User: The target is the DnaK suppressor protein from Rhizobium.

Target sequence: MSEKMENRLKTLRADLQRRVSAIDADLAAALDPDSEDRVTQLENDQVLMEMRKEAREQIISIDAALERLNHGSFGRCVRCLDPIDPGRLEAIPYTPYCVTCARLAG

Starting nanobody: EVQLVESGGRLVRTGGSLRLSCAASGFTFSGNTMGWFRQAPGKEREVVAAISASGSNTWHADFVKGRFTISRDNAKNTVYLQMNSLKPEDTAVYYCAAVVVRPGPDGAGLYYWGQGTQVTVSS

Computed backbone of the complex, before any changes:
Amino acid sequence: MSEKMENRLKTLRADLQRRVSAIDADLAAALDPDSEDRVTQLENDQVLMEMRKEAREQIISIDAALERLNHGSFGRCVRCLDPIDPGRLEAIPYTPYCVTCARLAG
Amino acid sequence: EVQLVESGGRLVRTGGSLRLSCAASGFTFSGNTMGWFRQAPGKEREVVAAISASGSNTWHADFVKGRFTISRDNAKNTVYLQMNSLKPEDTAVYYCAAVVVRPGPDGAGLYYWGQGTQVTVSS
Repeated sequence: MSEKMENRLKTLRADLQRRVSAIDADLAAALDPDSEDRVTQLENDQVLMEMRKEAREQIISIDAALERLNHGSFGRCVRCLDPIDPGRLEAIPYTPYCVTCARLAG
Repeated sequence: EVQLVESGGRLVRTGGSLRLSCAASGFTFSGNTMGWFRQAPGKEREVVAAISASGSNTWHADFVKGRFTISRDNAKNTVYLQMNSLKPEDTAVYYCAAVVVRPGPDGAGLYYWGQGTQVTVSS
């Protein structure tokens, strides 16, 4: 189970890192000074920056989950110590919380 | 700033006992799960025991069950590890840890670590 979950987390992390890299490339593209849509380009950059922020936050959560696997603490809620439902871990493998504690954090 | 300071590690004989303490500051201690971890030379850091914020729920790794007991005193911002029936394989640096949630959609459970205290069990 832990090797399968570890590989799944690493795959998710790699996908998110590729997304961050693609967004970085898009944001680094030179602005066209002759463009009439400069306002639209700035709005698109704002959306890209929010998408990058979300991806980076998910990577942080995945790295924390990988750390829990490495230390032997994966699968238990970090707040209440109850086991996390297997269905929840299947849906959100990097979650640190059971459903109850997730609602208190949200 | 989160600070965790372990104490109580020393050399003891097989079969002996030790009590480790961890003084915590820089966060709301009573709101956070605490744990003890250990790292032997050449091995990965591993969880030993954990205790919920109120102290009402504890967990111990199978390799220490019946021998080690985690506890906490929220009035003193301190978490303890009582270690009995010590064996040479318990030799390790013992780390106190707090799990502190950082921003993010499912809040990354980040570990904050103390500097560790050395426990050495001789035969």

Model: The structures here are modelled, so every effect on binding is a prediction, not a measurement.

User: Numbering each chain sequentially, what does the nanobody swap p.Ala53Tyr do in CDR2?

Model: It is predicted to impair binding. Ala53 has no steady target contact, and the tyrosine variant cannot be placed reliably, so contacts do not explain the loss. The starting design remains the current lead.

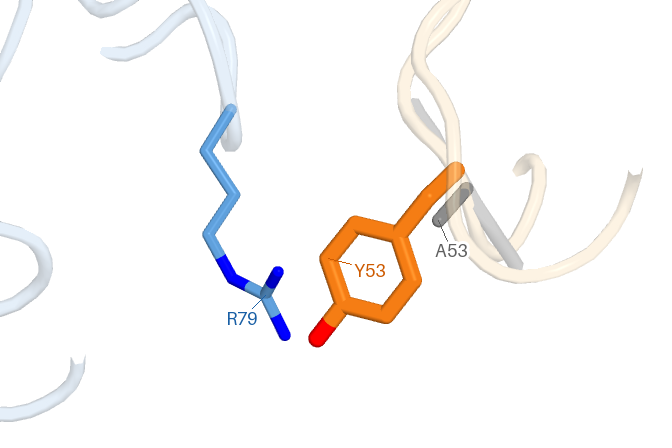
The swap p.Ala53Tyr near target Arg79, with the old side chain gray, the new one orange and the target blue. Here and below, any dashes link polar atoms that lie close in one sampled model; the description keeps to bonds found in a majority of the models.

User: And p.Asn57Met, in the same loop?

Model: This swap is also predicted to impair binding. Asn57 hydrogen-bonds to the target's Cys80 backbone and Asp82. The variant's placement is uncertain, but methionine probably lacks the polar group this spot favors.

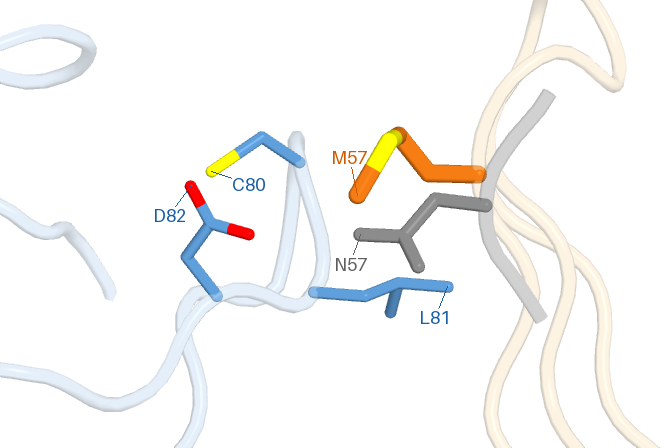
Binder p.Asn57Met with target Cys80, Leu81 and Asp82.

User: What about p.Val101Met + p.Asp106Gln + p.Ala108Ile + p.Tyr111Arg in CDR3?

Model: Together they are predicted to impair binding. In the current lead, Val101 meets target Tyr97, Asp106 forms a salt bridge with target Arg88, and Ala108 rests against target Ile60 and Ser61. Tyr111 lies against target Glu67 and Arg68 and hydrogen-bonds to Ser73. No dependable complex emerges, and no single swap can be blamed.

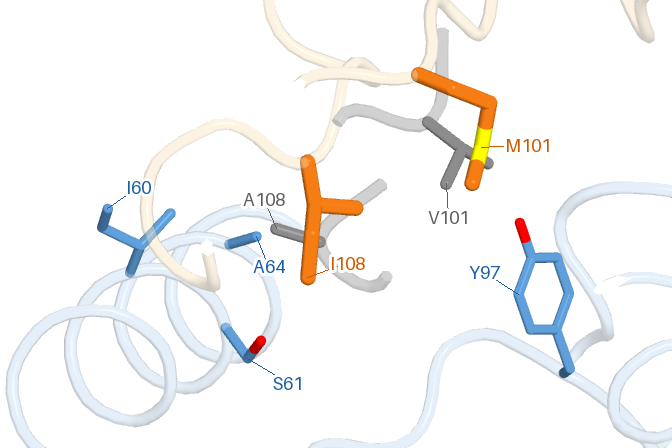
Binder p.Val101Met + p.Ala108Ile overlaid on the earlier pose, with target Ile60, Ser61, Ala64 and Tyr97.

User: How does p.Ser52Asn + p.Val99Leu fare, spanning CDR2 and CDR3?

Model: The pair is predicted to improve binding and becomes the current lead. Ser52 only grazes target Arg79 and Leu81, whereas asparagine settles against Leu81. Leucine keeps valine's hydrophobic contact with target Val78. The slightly larger side chains may fit more snugly, though this round does not separate their effects.

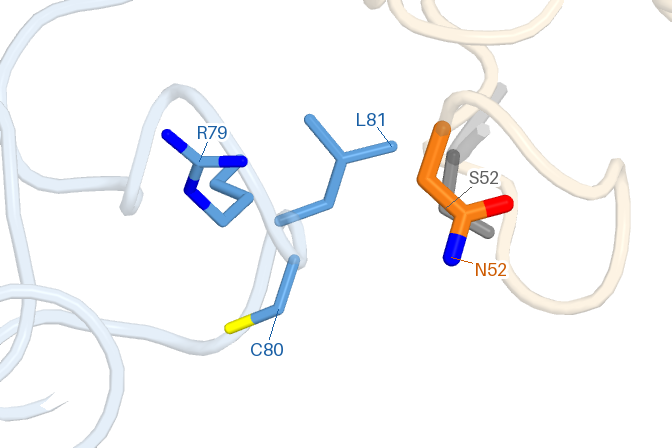
Binder p.Ser52Asn with target Arg79, Cys80 and Leu81.

User: And p.Ala50Gly + p.Ile51Phe + p.Gly104Tyr + p.Tyr111Asn, across those same loops?

Model: This set is predicted to impair binding severely. Ala50 contacts target Leu81, Ile51 and Gly104 only brush the target, and Tyr111 engages target Glu67, Arg68, His71 and Ser73. Losing that aromatic ring is a plausible cause, but the swaps come together and the variant has no reliable placement.

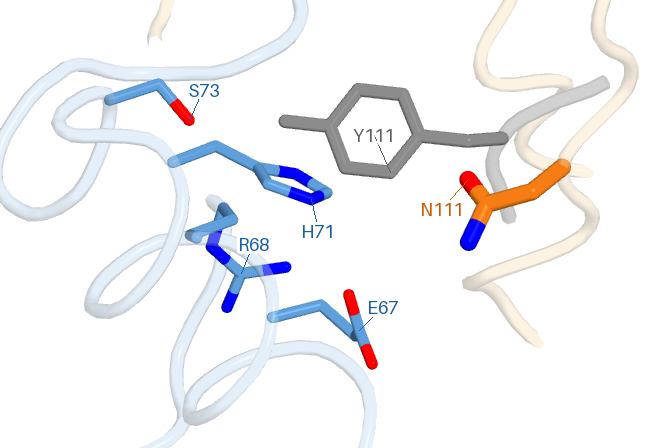
Binder p.Tyr111Asn overlaid on the earlier pose, with target Glu67, Arg68, His71 and Ser73.

User: What does p.Gly31Thr do in CDR1?

Model: Predicted binding is essentially unchanged. Neither residue holds a steady contact with the target, and the swap is not kept.

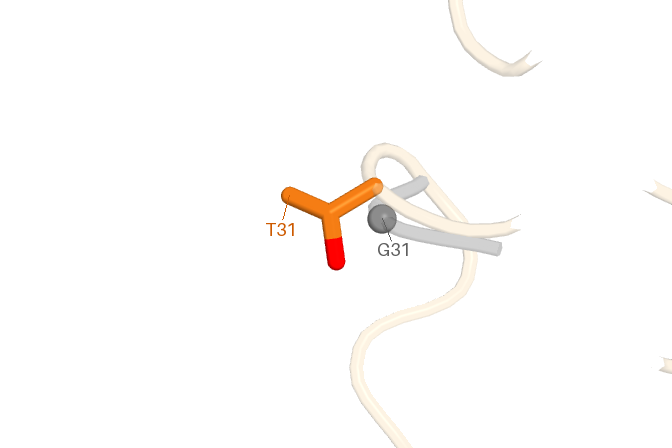
Binder p.Gly31Thr, with no target residue close enough to draw.

User: And p.Leu99Thr in CDR3?

Model: It makes little difference to predicted binding, so Leu99 stays. Threonine still meets target Val78, and binder Thr33 gains contact with target Leu81. A smaller, partly polar residue apparently suffices here.

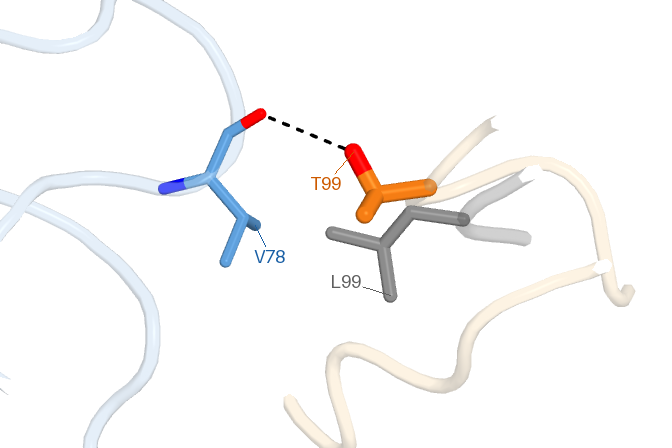
Binder p.Leu99Thr with target Val78.

User: What about p.Ser54Asp + p.Val101Ala, in CDR2 and CDR3?

Model: Binding is predicted to hold steady, and neither swap is kept. Position 54 has no steady contact either way. Alanine gives up most of Val101's contact with target Tyr97, while binder Asn52 gains one with target Cys80, so valine seems dispensable in this pairing.

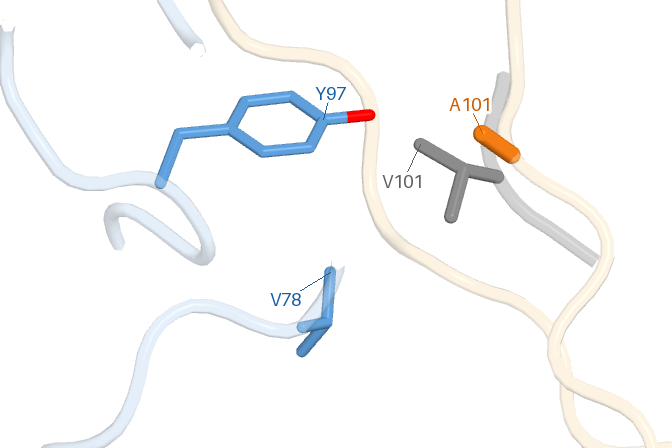
Binder p.Val101Ala with target Val78 and Tyr97.

User: How does p.Gly109Ala fare in CDR3?

Model: It is predicted to improve binding and joins the current lead. Glycine merely skims target Ala64, while alanine reaches target Val78, suggesting that its methyl group fills a small hydrophobic gap. Framework Arg45 also gains packing and a backbone hydrogen bond with target His71, although binder Thr33 loses its bond to the target's Arg79 backbone.

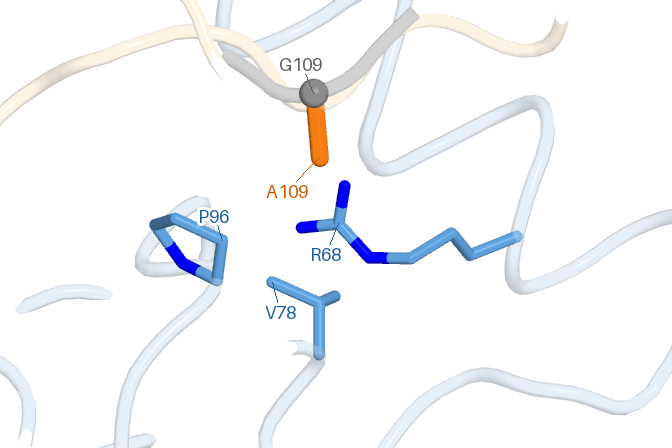
Binder p.Gly109Ala with target Arg68, Val78 and Pro96.

User: And p.Asn57Tyr + p.Val101Ile, in CDR2 and CDR3?

Model: These are predicted to impair binding greatly. Asn57 bonds to the target's Cys80 backbone and Val101 touches target Tyr97, but the variant's contacts are uncertain. A rigid ring may suit position 57 poorly, though isoleucine could contribute too.

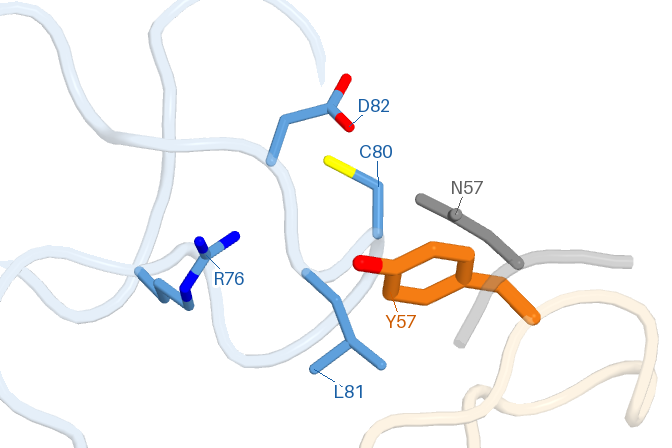
Binder p.Asn57Tyr with target Arg76, Cys80, Leu81 and Asp82.

User: What comes of p.Trp59Tyr + p.Gly107Asn, in those same loops?

Model: Predicted binding stays level, and the current lead stands. Tyrosine lies against target Arg76 as tryptophan does, so either ring may serve. Gly107 hardly reaches target Ser61 and Pro96, whereas asparagine contacts Pro96 and Tyr97. Binder Asp106 also meets target Gln58, yet these additions bring no net gain.

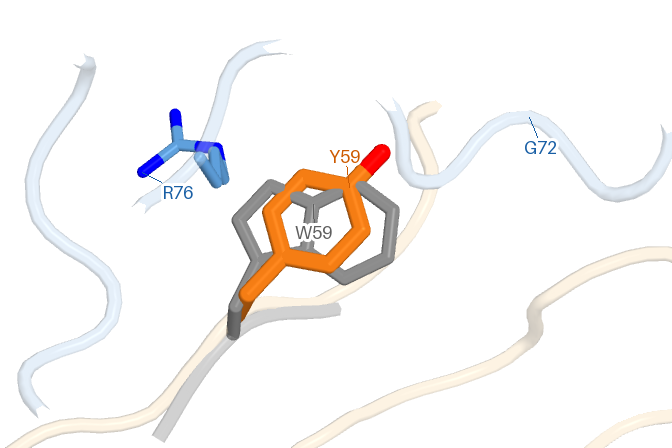
Binder p.Trp59Tyr with target Gly72 and Arg76.

User: And p.Gly107Ala alone?

Model: No appreciable change in binding is predicted, so glycine stays. A glancing contact becomes a backbone hydrogen bond with target Ser61, and binder Asp106 touches target Gln58 and bonds to Tyr94. The added contacts do not explain the flat result.

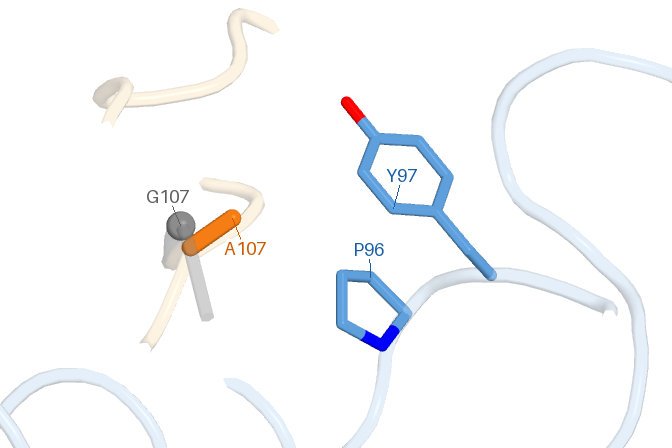
Binder p.Gly107Ala with target Pro96 and Tyr97.

User: What does p.Val101Tyr do in CDR3?

Model: The swap is predicted to impair binding. Tyrosine keeps valine's contact with target Tyr97, adds Val78 and Arg79, and hydrogen-bonds to the Val78 backbone. Binder Thr33 even regains its bond to target Arg79. Contacts alone do not explain the loss; accommodating the large ring may carry a cost.

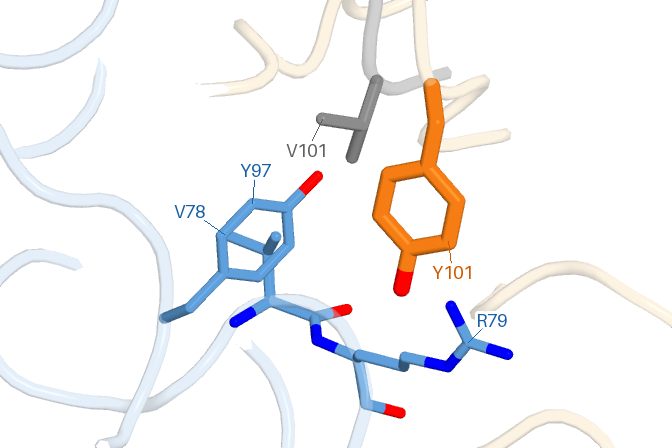
Binder p.Val101Tyr with target Val78, Arg79 and Tyr97.

User: How about p.Asn52Asp + p.Gly107Arg, in CDR2 and CDR3?

Model: This round is predicted to impair binding. Aspartate loosens Asn52's contact with target Leu81, and arginine finds no steady partner where glycine brushed the surface. Binder Thr33 recovers its bond to target Arg79, but the lost packing or the unpaired charges may outweigh that.

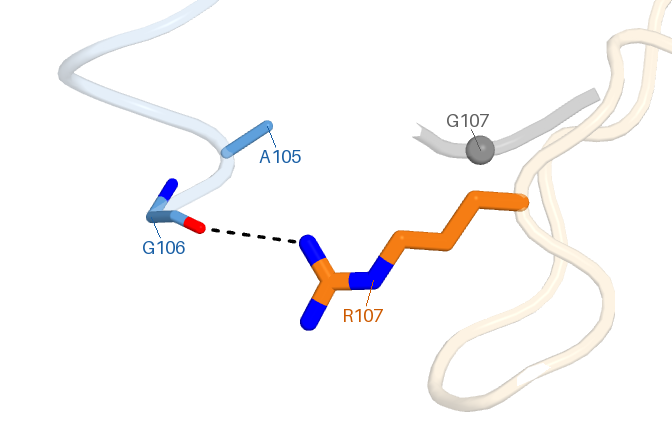
Binder p.Gly107Arg with target Ala105 and Gly106.

User: And p.Ile51Thr in CDR2 with p.Arg102Lys + p.Gly107Asp + p.Ala108Tyr in CDR3?

Model: The combination is predicted to impair binding. Lysine loses Arg102's contact with target Ile60, and framework Glu44 loses its hydrogen bond to target Asn70. Position 51 still grazes target Leu81, Tyr108 keeps alanine's contacts with target Ile60 and Ser61, and Asp107 touches and hydrogen-bonds to target Tyr97. The losses may dominate, but no swap is isolated.

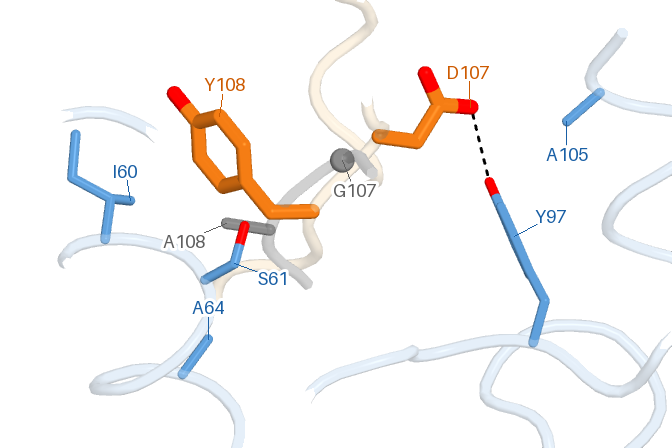
Binder p.Gly107Asp + p.Ala108Tyr with target Ile60, Ser61, Ala64 and Tyr97.

User: What about p.Ala50Ser + p.Asn57Arg + p.Thr58Ala + p.Asp106Tyr, across those two loops?

Model: This set is predicted to improve binding and becomes the current lead. Arg57 trades asparagine's bond to the target's Cys80 backbone for a salt bridge with Asp82. Tyr106 keeps aspartate's backbone bond to target Ser61, spreads across Glu54, Glu57, Gln58 and Tyr94, and hydrogen-bonds to Glu54. A neutral ring plausibly suits that acidic patch better than a negative charge. Position 50 still contacts target Leu81, and position 58 still only brushes it. The credit belongs to the set.

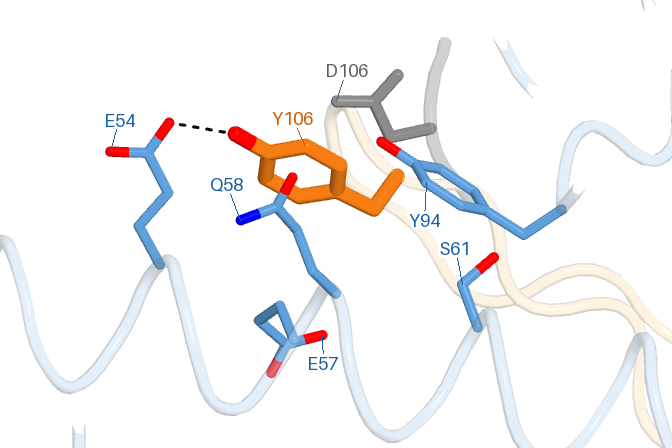
Binder p.Asp106Tyr with target Glu54, Glu57, Gln58, Ser61 and Tyr94.

User: Which design ranks highest overall?

Model: The one carrying p.Ala50Ser + p.Ser52Asn + p.Asn57Arg + p.Thr58Ala + p.Val99Leu + p.Asp106Tyr + p.Gly109Ala. It is predicted to bind far better than the start, with a confidently modelled interface.

Its sequence: EVQLVESGGRLVRTGGSLRLSCAASGFTFSGNTMGWFRQAPGKEREVVASINASGSRAWHADFVKGRFTISRDNAKNTVYLQMNSLKPEDTAVYYCAALVVRPGPYGAALYYWGQGTQVTVSS

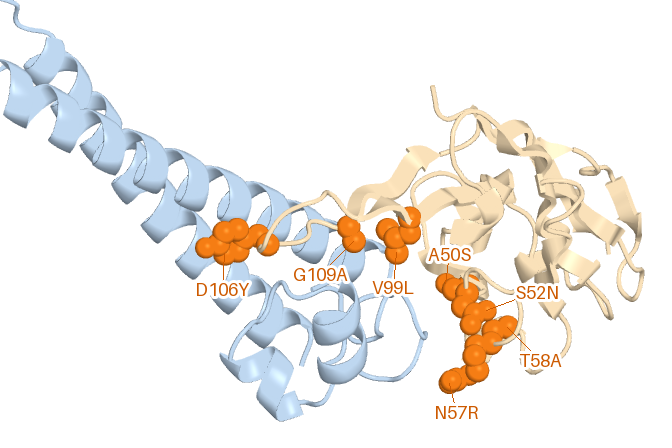
The whole complex, with the target pale blue, the binder pale orange and side chains differing from the start as orange spheres.

User: What does this target want from a binder?

Model: Along the target's helix, the predictions favor a design with aromatic Tyr106 over the acidic patch, Arg102 pairing with target Glu57, Ala108 against target Ile60, and Tyr111 across target Glu67 and Arg68. Framework Phe37, Arg45, Val47 and Trp113 surround target His71, though none is varied here.

Around target Val78, they favor alanine over glycine at binder position 109 and accept leucine or threonine at 99, while binder Thr33 bonds to the target backbone. Further along, the preferred design offers an aromatic residue at 59 for target Arg76, small neutral side chains at 50 and 52 for target Leu81, and arginine at 57 for target Asp82.

The predictions disfavor methionine at binder position 57 and tyrosine at 101. Less certainly, since the evidence comes from combined swaps, they argue against replacing Tyr111 or Arg102, placing tyrosine at 57, or adding charge at 52 or 107.